Designing a minibinder against a thioredoxin-like ferredoxin

The target is a thioredoxin-like [2Fe-2S] ferredoxin from Caloramator, possibly just one domain of the protein.

Target sequence: MISVHICVGSSCHLKGSYQIMKIFQEIIKNKNLEEKIDLKASFCLGNCTKGVSIKVNNEIFGNINPENAKEKFDEYILKKVNNND

Starting minibinder: SMSEKEIEVDFVGILVNSGVSKKDSKKIFKDFMKEYKRSGSFKKAARKAARQYKKNGVSKQDANFSLVFLAEAMGAHDISEQDIDNIVDEIMN

The predicted pose of the binder on its target:
């Protein structure tokens, strides 16, 4: 089980964070990964620079937005799912 | 530094996208705020909201997102991410 937390800043990135969560949910559903990925929100991770931050297990990745969300899922999350199998 | 009205707008948006009517979403927010103000307990208010999420078929992910948002937006200091996770799992499983 891979843990993915999406940072929810109080106001600065909420719309982007929610959109990224919905995009991730759709990818997880379409690839049948519901039993392999636990998707949750996180309090501010302290990296509110240019985009949304996520935590994948214990690693933090930044500069995520709805436009690059699919690419970042493949790079940071899907690669870990495949490596753990 | 979001106002209560701004918090309501964003919260309602989350729930509407989860399939809850705008009217019911506003009622869920009002009931949450009433309990939070009355008890001073985010946990009690969150449990009340989670029961309404279950009743309305809100996904666990949308429930978790909405409660983390509320805690962050209100500066609730007495709630952890694990507390929210436990509330969602306990009430919505």
């Amino acid at each position: 089980m891979i843990s993915v937390h999406i940072c929810v800043g109080s106001s600065c990135h909420l719309k982007g964070s929610y959109q990224i969560m919905k995009i991730f949910q759709e990818i997880i559903k379409n690839k049948n990964l519901e039993e392999k990925i636990d998707l949750k929100a996180s309090f501010c991770l302290g990296n509110c620079t240019k985009g949304v931050s996520i935590k994948v297990n214990n690693e933090i990745f930044g500069n995520i937005n709805p436009e690059n969300a699919k690419e970042k899922f493949d790079e940071y999350i899907l690669k870990k799912v495949n490596n753990n199998d | 530094s979001m106002s209560e009205k701004e918090i309501e707008v964003d919260f309602v948006g989350i729930l509407v996208n989860s399939g809850v009517s705008k009217k019911d979403s506003k009622k869920i927010f009002k009931d949450f705020m009433k309990e939070y103000k009355r008890s001073g307990s985010f946990k009690k208010a969150a449990r009340k909201a989670a029961r309404q999420y279950k009743k309305n078929g809100v996904s666990k992910q949308d429930a978790n997102f909405s409660l983390v948002f509320l805690a962050e937006a209100m500066g609730a200091h007495d709630i952890s991410e694990q507390d929210i996770d436990n509330i969602v799992d306990e009430i919505m499983n």

Every structure and binding outcome here came from a prediction model, and none was measured in an experiment.

Design 1. The change p.Val68Ala, in the binder's fourth helix, was predicted to impair binding. Valine had rested against the target's Val8, Ala41, Ser42 and Phe43, while alanine reached only Phe43. Trimming the branched side chain probably left a gap in this largely nonpolar patch. The starting design remained the baseline.

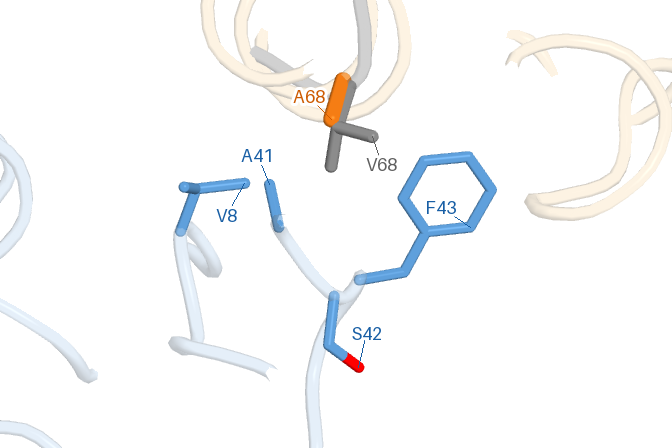
Position 68 in p.Val68Ala, with the old side chain in gray, the new one in orange, and target residues Val8, Ala41, Ser42 and Phe43 in blue. These views use one predicted model apiece and draw its polar contacts as dashes; the text goes by what most predictions agree on, which may be fewer bonds.

Design 2. In the same helix, p.Gln61Leu was predicted to stabilize the complex. Glutamine had leaned only on the target's Gln25. Leucine kept that contact and added Met21 and Leu39, greasy side chains that likely suit a hydrocarbon better than an amide. The gain came even though binder Met2 let go of target Ser11, and binder Ile14 of target Tyr18. Leu61 was carried forward in the new baseline.

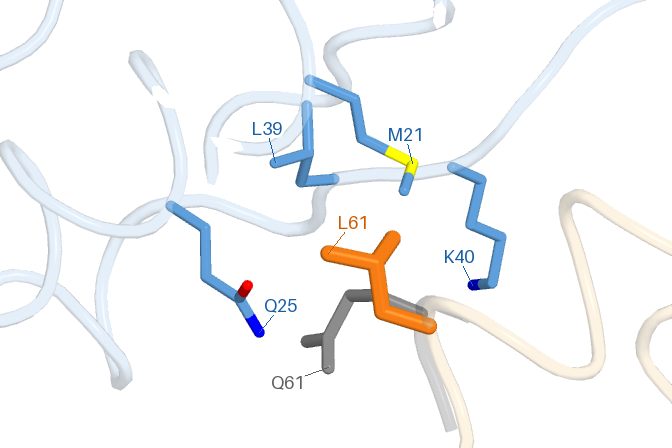
The p.Gln61Leu change beside target Met21, Gln25, Leu39 and Lys40.

Design 3. One helical turn along, p.Phe65Asn was far inferior by the score. The phenyl ring had nestled among the target's Val8, Leu14, Ser17, Tyr18, Met21 and Ala41, and asparagine retained only Met21. Nearby, binder Asp62 lost its hydrogen bond to target Tyr18. A small polar group apparently could not replace the ring as a hydrophobic anchor, and Phe65 stayed.

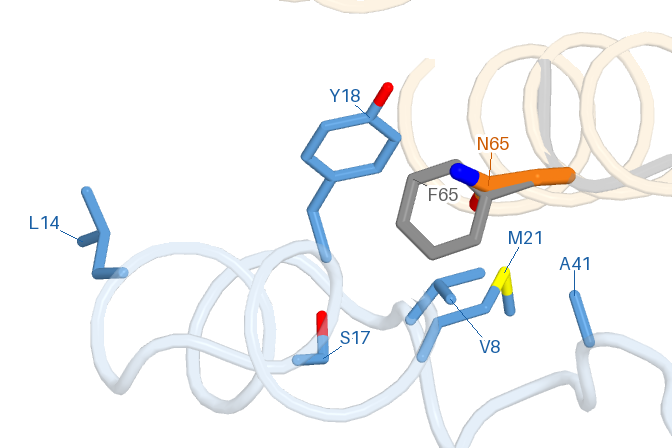
The p.Phe65Asn change among target Val8, Leu14, Ser17, Tyr18, Met21 and Ala41.

Design 4. With p.Ile79Ala, in a binder loop, predicted binding was essentially unchanged. Both side chains only grazed the target's Phe43, so there was probably little to lose by shortening the isoleucine. A few contacts shifted elsewhere to no net effect, and the baseline stood.

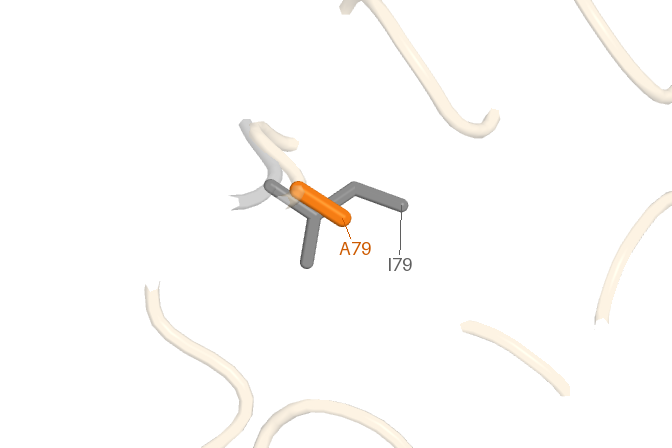
The p.Ile79Ala change, with no target residue near enough to draw.

Design 5. The change p.Glu81His, in the binder's fifth helix, came out level with the baseline by the score. Glutamate had lain against the target's Ser42 and Phe43, hydrogen bonding to Ser42 and to the Phe43 backbone. Histidine gave up the Ser42 bond but kept the rest, which suggests that neither that bond nor the negative charge was essential. Glu81 was retained.

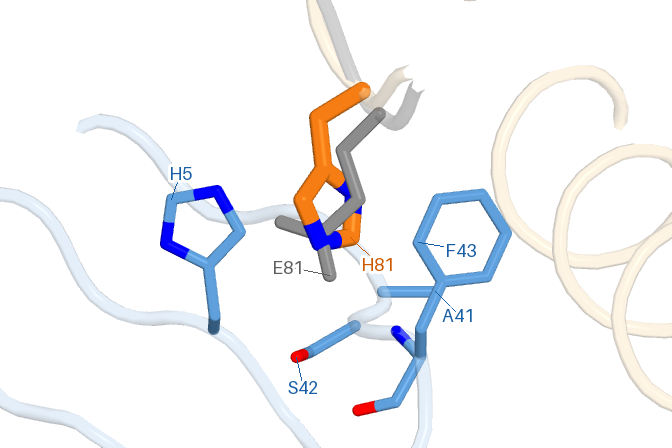
The p.Glu81His change near target His5, Ala41, Ser42 and Phe43.

Design 6. At the same position, p.Glu81Gly was predicted to destabilize the complex. Glycine made neither of glutamate's hydrogen bonds and hardly reached the target's Phe43, and binder Asn64 also slipped off target Lys40. Taken with the histidine result, this implies a need for a side chain that can cover Ser42 and Phe43 and bond to the backbone there. Glycine's flexibility may also have loosened the helix. The change was dropped.

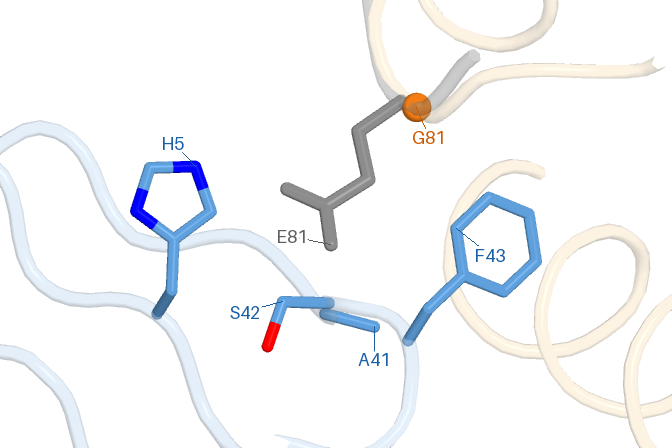
The p.Glu81Gly change near target His5, Ala41, Ser42 and Phe43.

Design 7. Back in the fourth helix, p.Leu61Ala was predicted to impair binding severely. Where leucine had spanned the target's Met21, Gln25 and Leu39, alanine just brushed Met21 and Gln25. A lone methyl group was presumably too short to fill the space, so the baseline kept leucine.

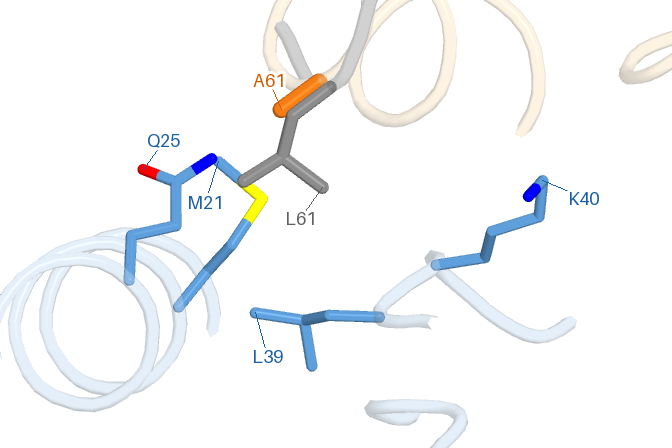
The p.Leu61Ala change beside target Met21, Gln25, Leu39 and Lys40.

Design 8. Made this time alongside Leu61, p.Val68Ala was again inferior by the score. As before, alanine held on to the target's Phe43 and lost Val8, Ala41 and Ser42. Binder Glu72 picked up target Val8 while binder Phe69 released it. The same loss in both backgrounds strengthened the case for valine, which stayed.

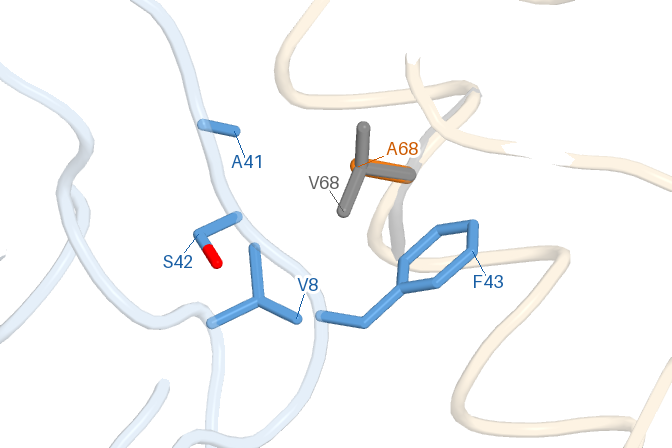
The p.Val68Ala change in the Leu61 background, with target Val8, Ala41, Ser42 and Phe43.

Design 9. The change p.Asn64Trp, also in the fourth helix, was predicted to destabilize the complex greatly. Like asparagine, tryptophan lay against the target's Lys40 and hydrogen bonded to the Ala41 backbone, and it added packing against Ala41. Those contacts do not explain so large a drop. Binder Asp85 did lose its packing on Lys40, so the bulky indole may have crowded this stretch of target strand. Asn64 was kept.

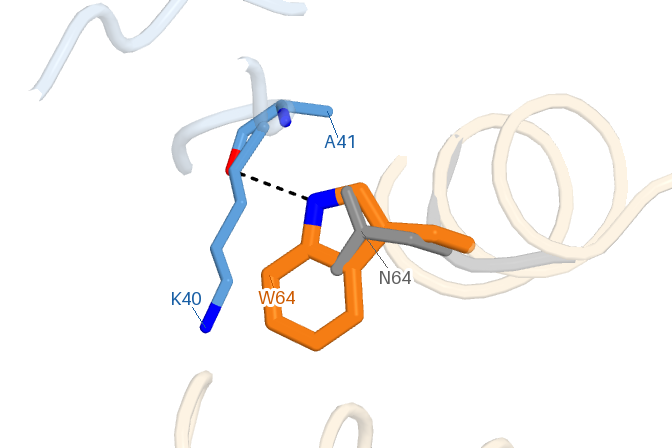
The p.Asn64Trp change next to target Lys40 and Ala41.

Design 10. In the binder's first helix, p.Gly13Tyr was predicted to improve binding. Glycine had made no lasting contact with the target, whereas tyrosine settled against Lys15 and Tyr18 on a target helix. The neighboring binder Ile14 regained target Tyr18, among other shifts. An aromatic ring can lie along both a lysine's hydrocarbon stem and another ring, which probably widened the interface, and replacing glycine may also have steadied the binder's helix. This design, carrying Tyr13 and Leu61, became the baseline.

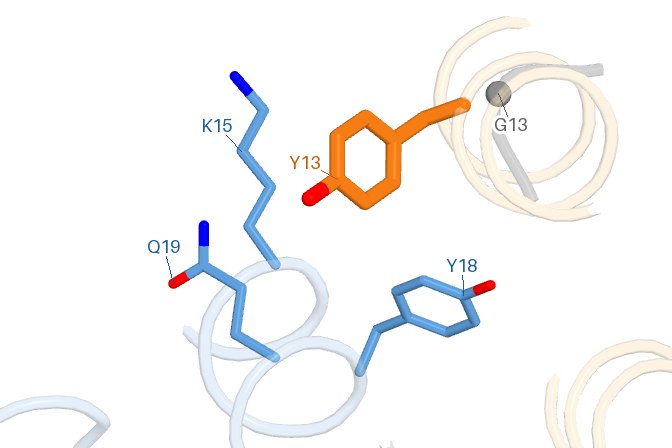
The p.Gly13Tyr change beside target Lys15, Tyr18 and Gln19.

Design 11. The loop change p.Ser80Gln made no real difference to predicted binding. Serine had only skimmed the target's Phe43, and the longer glutamine did the same, finding no new partner for its amide. The baseline was left as it was.

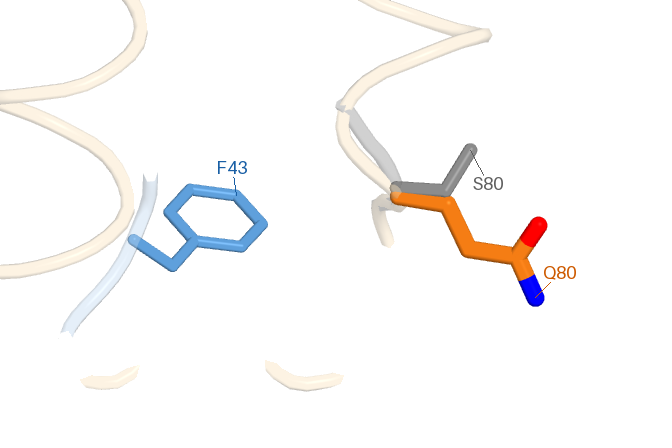
The p.Ser80Gln change near target Phe43.

Design 12. By the score, p.Leu61Phe was far inferior to the baseline. Phenylalanine met the same target residues as leucine, namely Met21, Gln25 and Leu39, so the contacts alone do not account for the result. A broad, rigid ring may fit badly where a smaller branched chain fits well. With alanine also faring poorly, size and shape seemed to matter here as well as hydrophobicity. Leucine stayed.

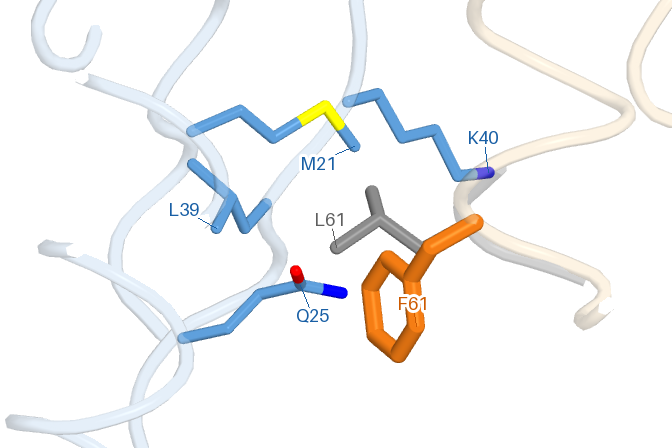
The p.Leu61Phe change beside target Met21, Gln25, Leu39 and Lys40.

Design 13. Binding was predicted to be impaired by p.Leu61Ser. Serine formed a hydrogen bond to the target's Gln25 but gave up leucine's packing against Met21, Gln25 and Leu39. The bond apparently did not repay the lost nonpolar contact, and the change was not kept.

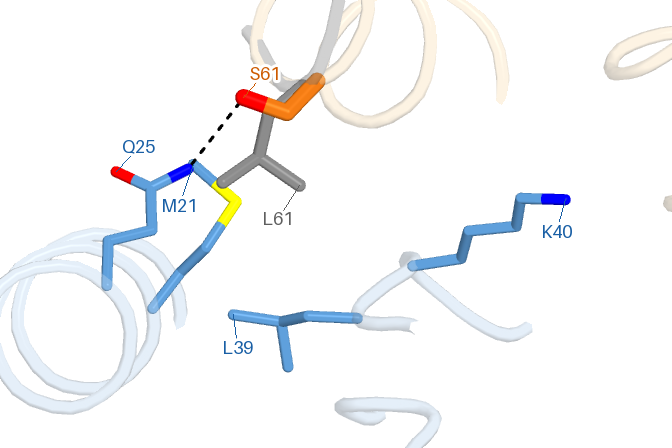
The p.Leu61Ser change beside target Met21, Gln25, Leu39 and Lys40.

Design 14. The change p.Leu61Lys was predicted to destabilize the complex. Lysine stayed against the target's Gln25, formed a salt bridge with Asp38 and hydrogen bonded to the Leu39 backbone, but it no longer had leucine's packing with Met21 and Leu39. Charged groups pay a price for shedding water, so these new bonds were probably worth less than the hydrophobic contact they replaced. The baseline held.

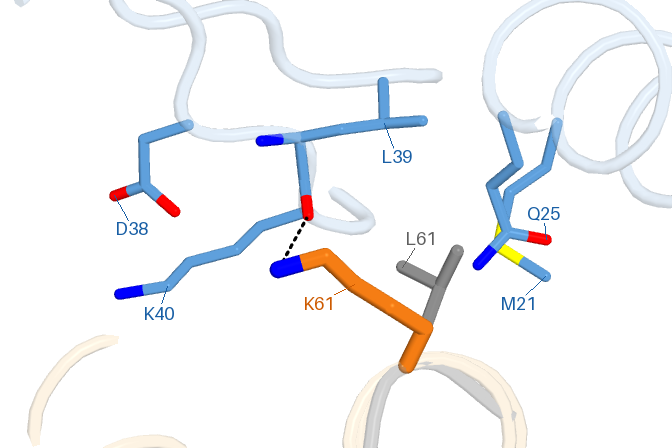
The p.Leu61Lys change among target Met21, Gln25, Asp38, Leu39 and Lys40.

Design 15. In the binder loop, p.Ile79Met left the predicted stability of the complex about the same. Methionine, like isoleucine and alanine, had only a glancing contact with the target's Phe43. This position seemed to lie too far toward the rim for its side chain to matter much, and Ile79 remained.

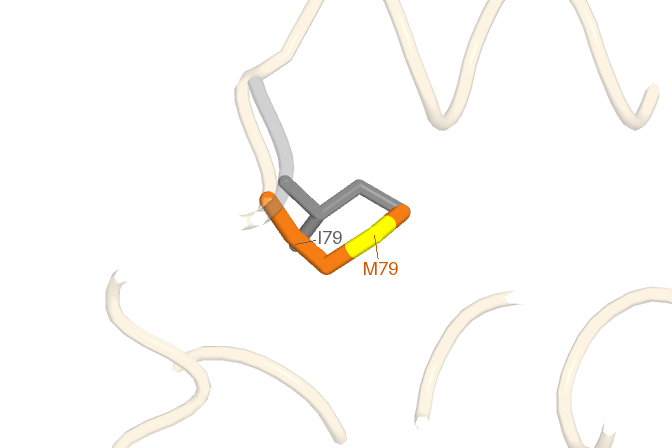
The p.Ile79Met change, with no target residue near enough to draw.

Design 16. The change p.Phe69His, in the fourth helix, was on a par with the baseline by the score. Histidine rested on the target's Leu14 just as phenylalanine had, suggesting that a smaller, more polar ring could serve for this modest contact. It was not adopted.

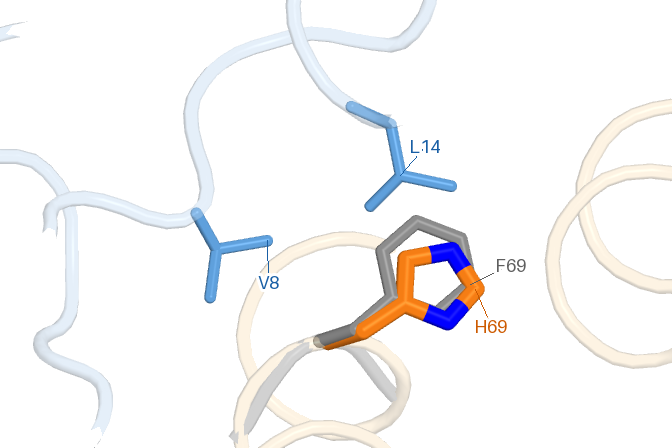
The p.Phe69His change near target Val8 and Leu14.

The best design overall was design 10, which combined p.Gln61Leu with p.Gly13Tyr. It was far superior to the starting minibinder by the score, and its interface was predicted with confidence.

Final sequence: SMSEKEIEVDFVYILVNSGVSKKDSKKIFKDFMKEYKRSGSFKKAARKAARQYKKNGVSKLDANFSLVFLAEAMGAHDISEQDIDNIVDEIMN

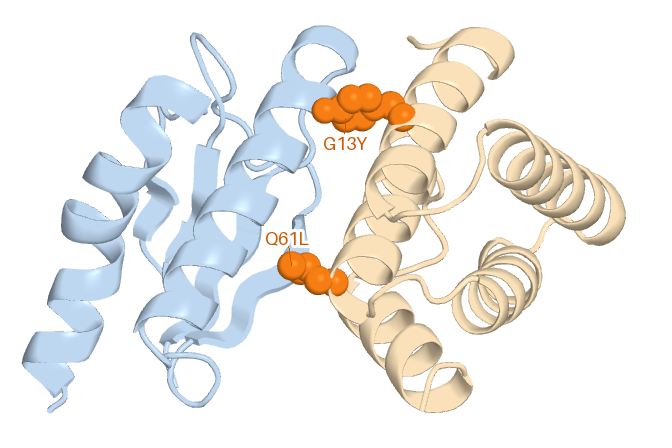
The whole final complex, with the target in pale blue, the binder in pale orange, and the side chains that differ from the start as orange spheres.

The predictions favored a binder whose fourth helix laid well-fitted hydrophobic side chains against this target. Binder position 65 wanted a large nonpolar group such as phenylalanine, set among target Val8, Leu14, Tyr18 and Met21. Position 68 wanted the reach of valine toward target Val8 and the Ala41 to Phe43 stretch. At position 61, facing target Met21, Gln25 and Leu39, leucine was preferred to every smaller, aromatic, polar or charged alternative tried. In the first helix, tyrosine at position 13 extended the interface over target Lys15 and Tyr18.

Around that core, the models favored the compact asparagine at binder position 64, bonded to the target's Ala41 backbone, and glutamate or histidine at position 81, bonded to the Phe43 backbone. Binder Asp62 and Asp85 formed salt bridges with target Lys22 and Lys40 respectively, though neither was changed to test its worth. Binder positions 69, 79 and 80 tolerated the changes tried but gained nothing from them. The predictions argued against shrinking the side chains at 61, 65, 68 or 81, against bulky rings at 61 or 64, and against trading hydrophobic packing at 61 for a hydrogen bond or salt bridge.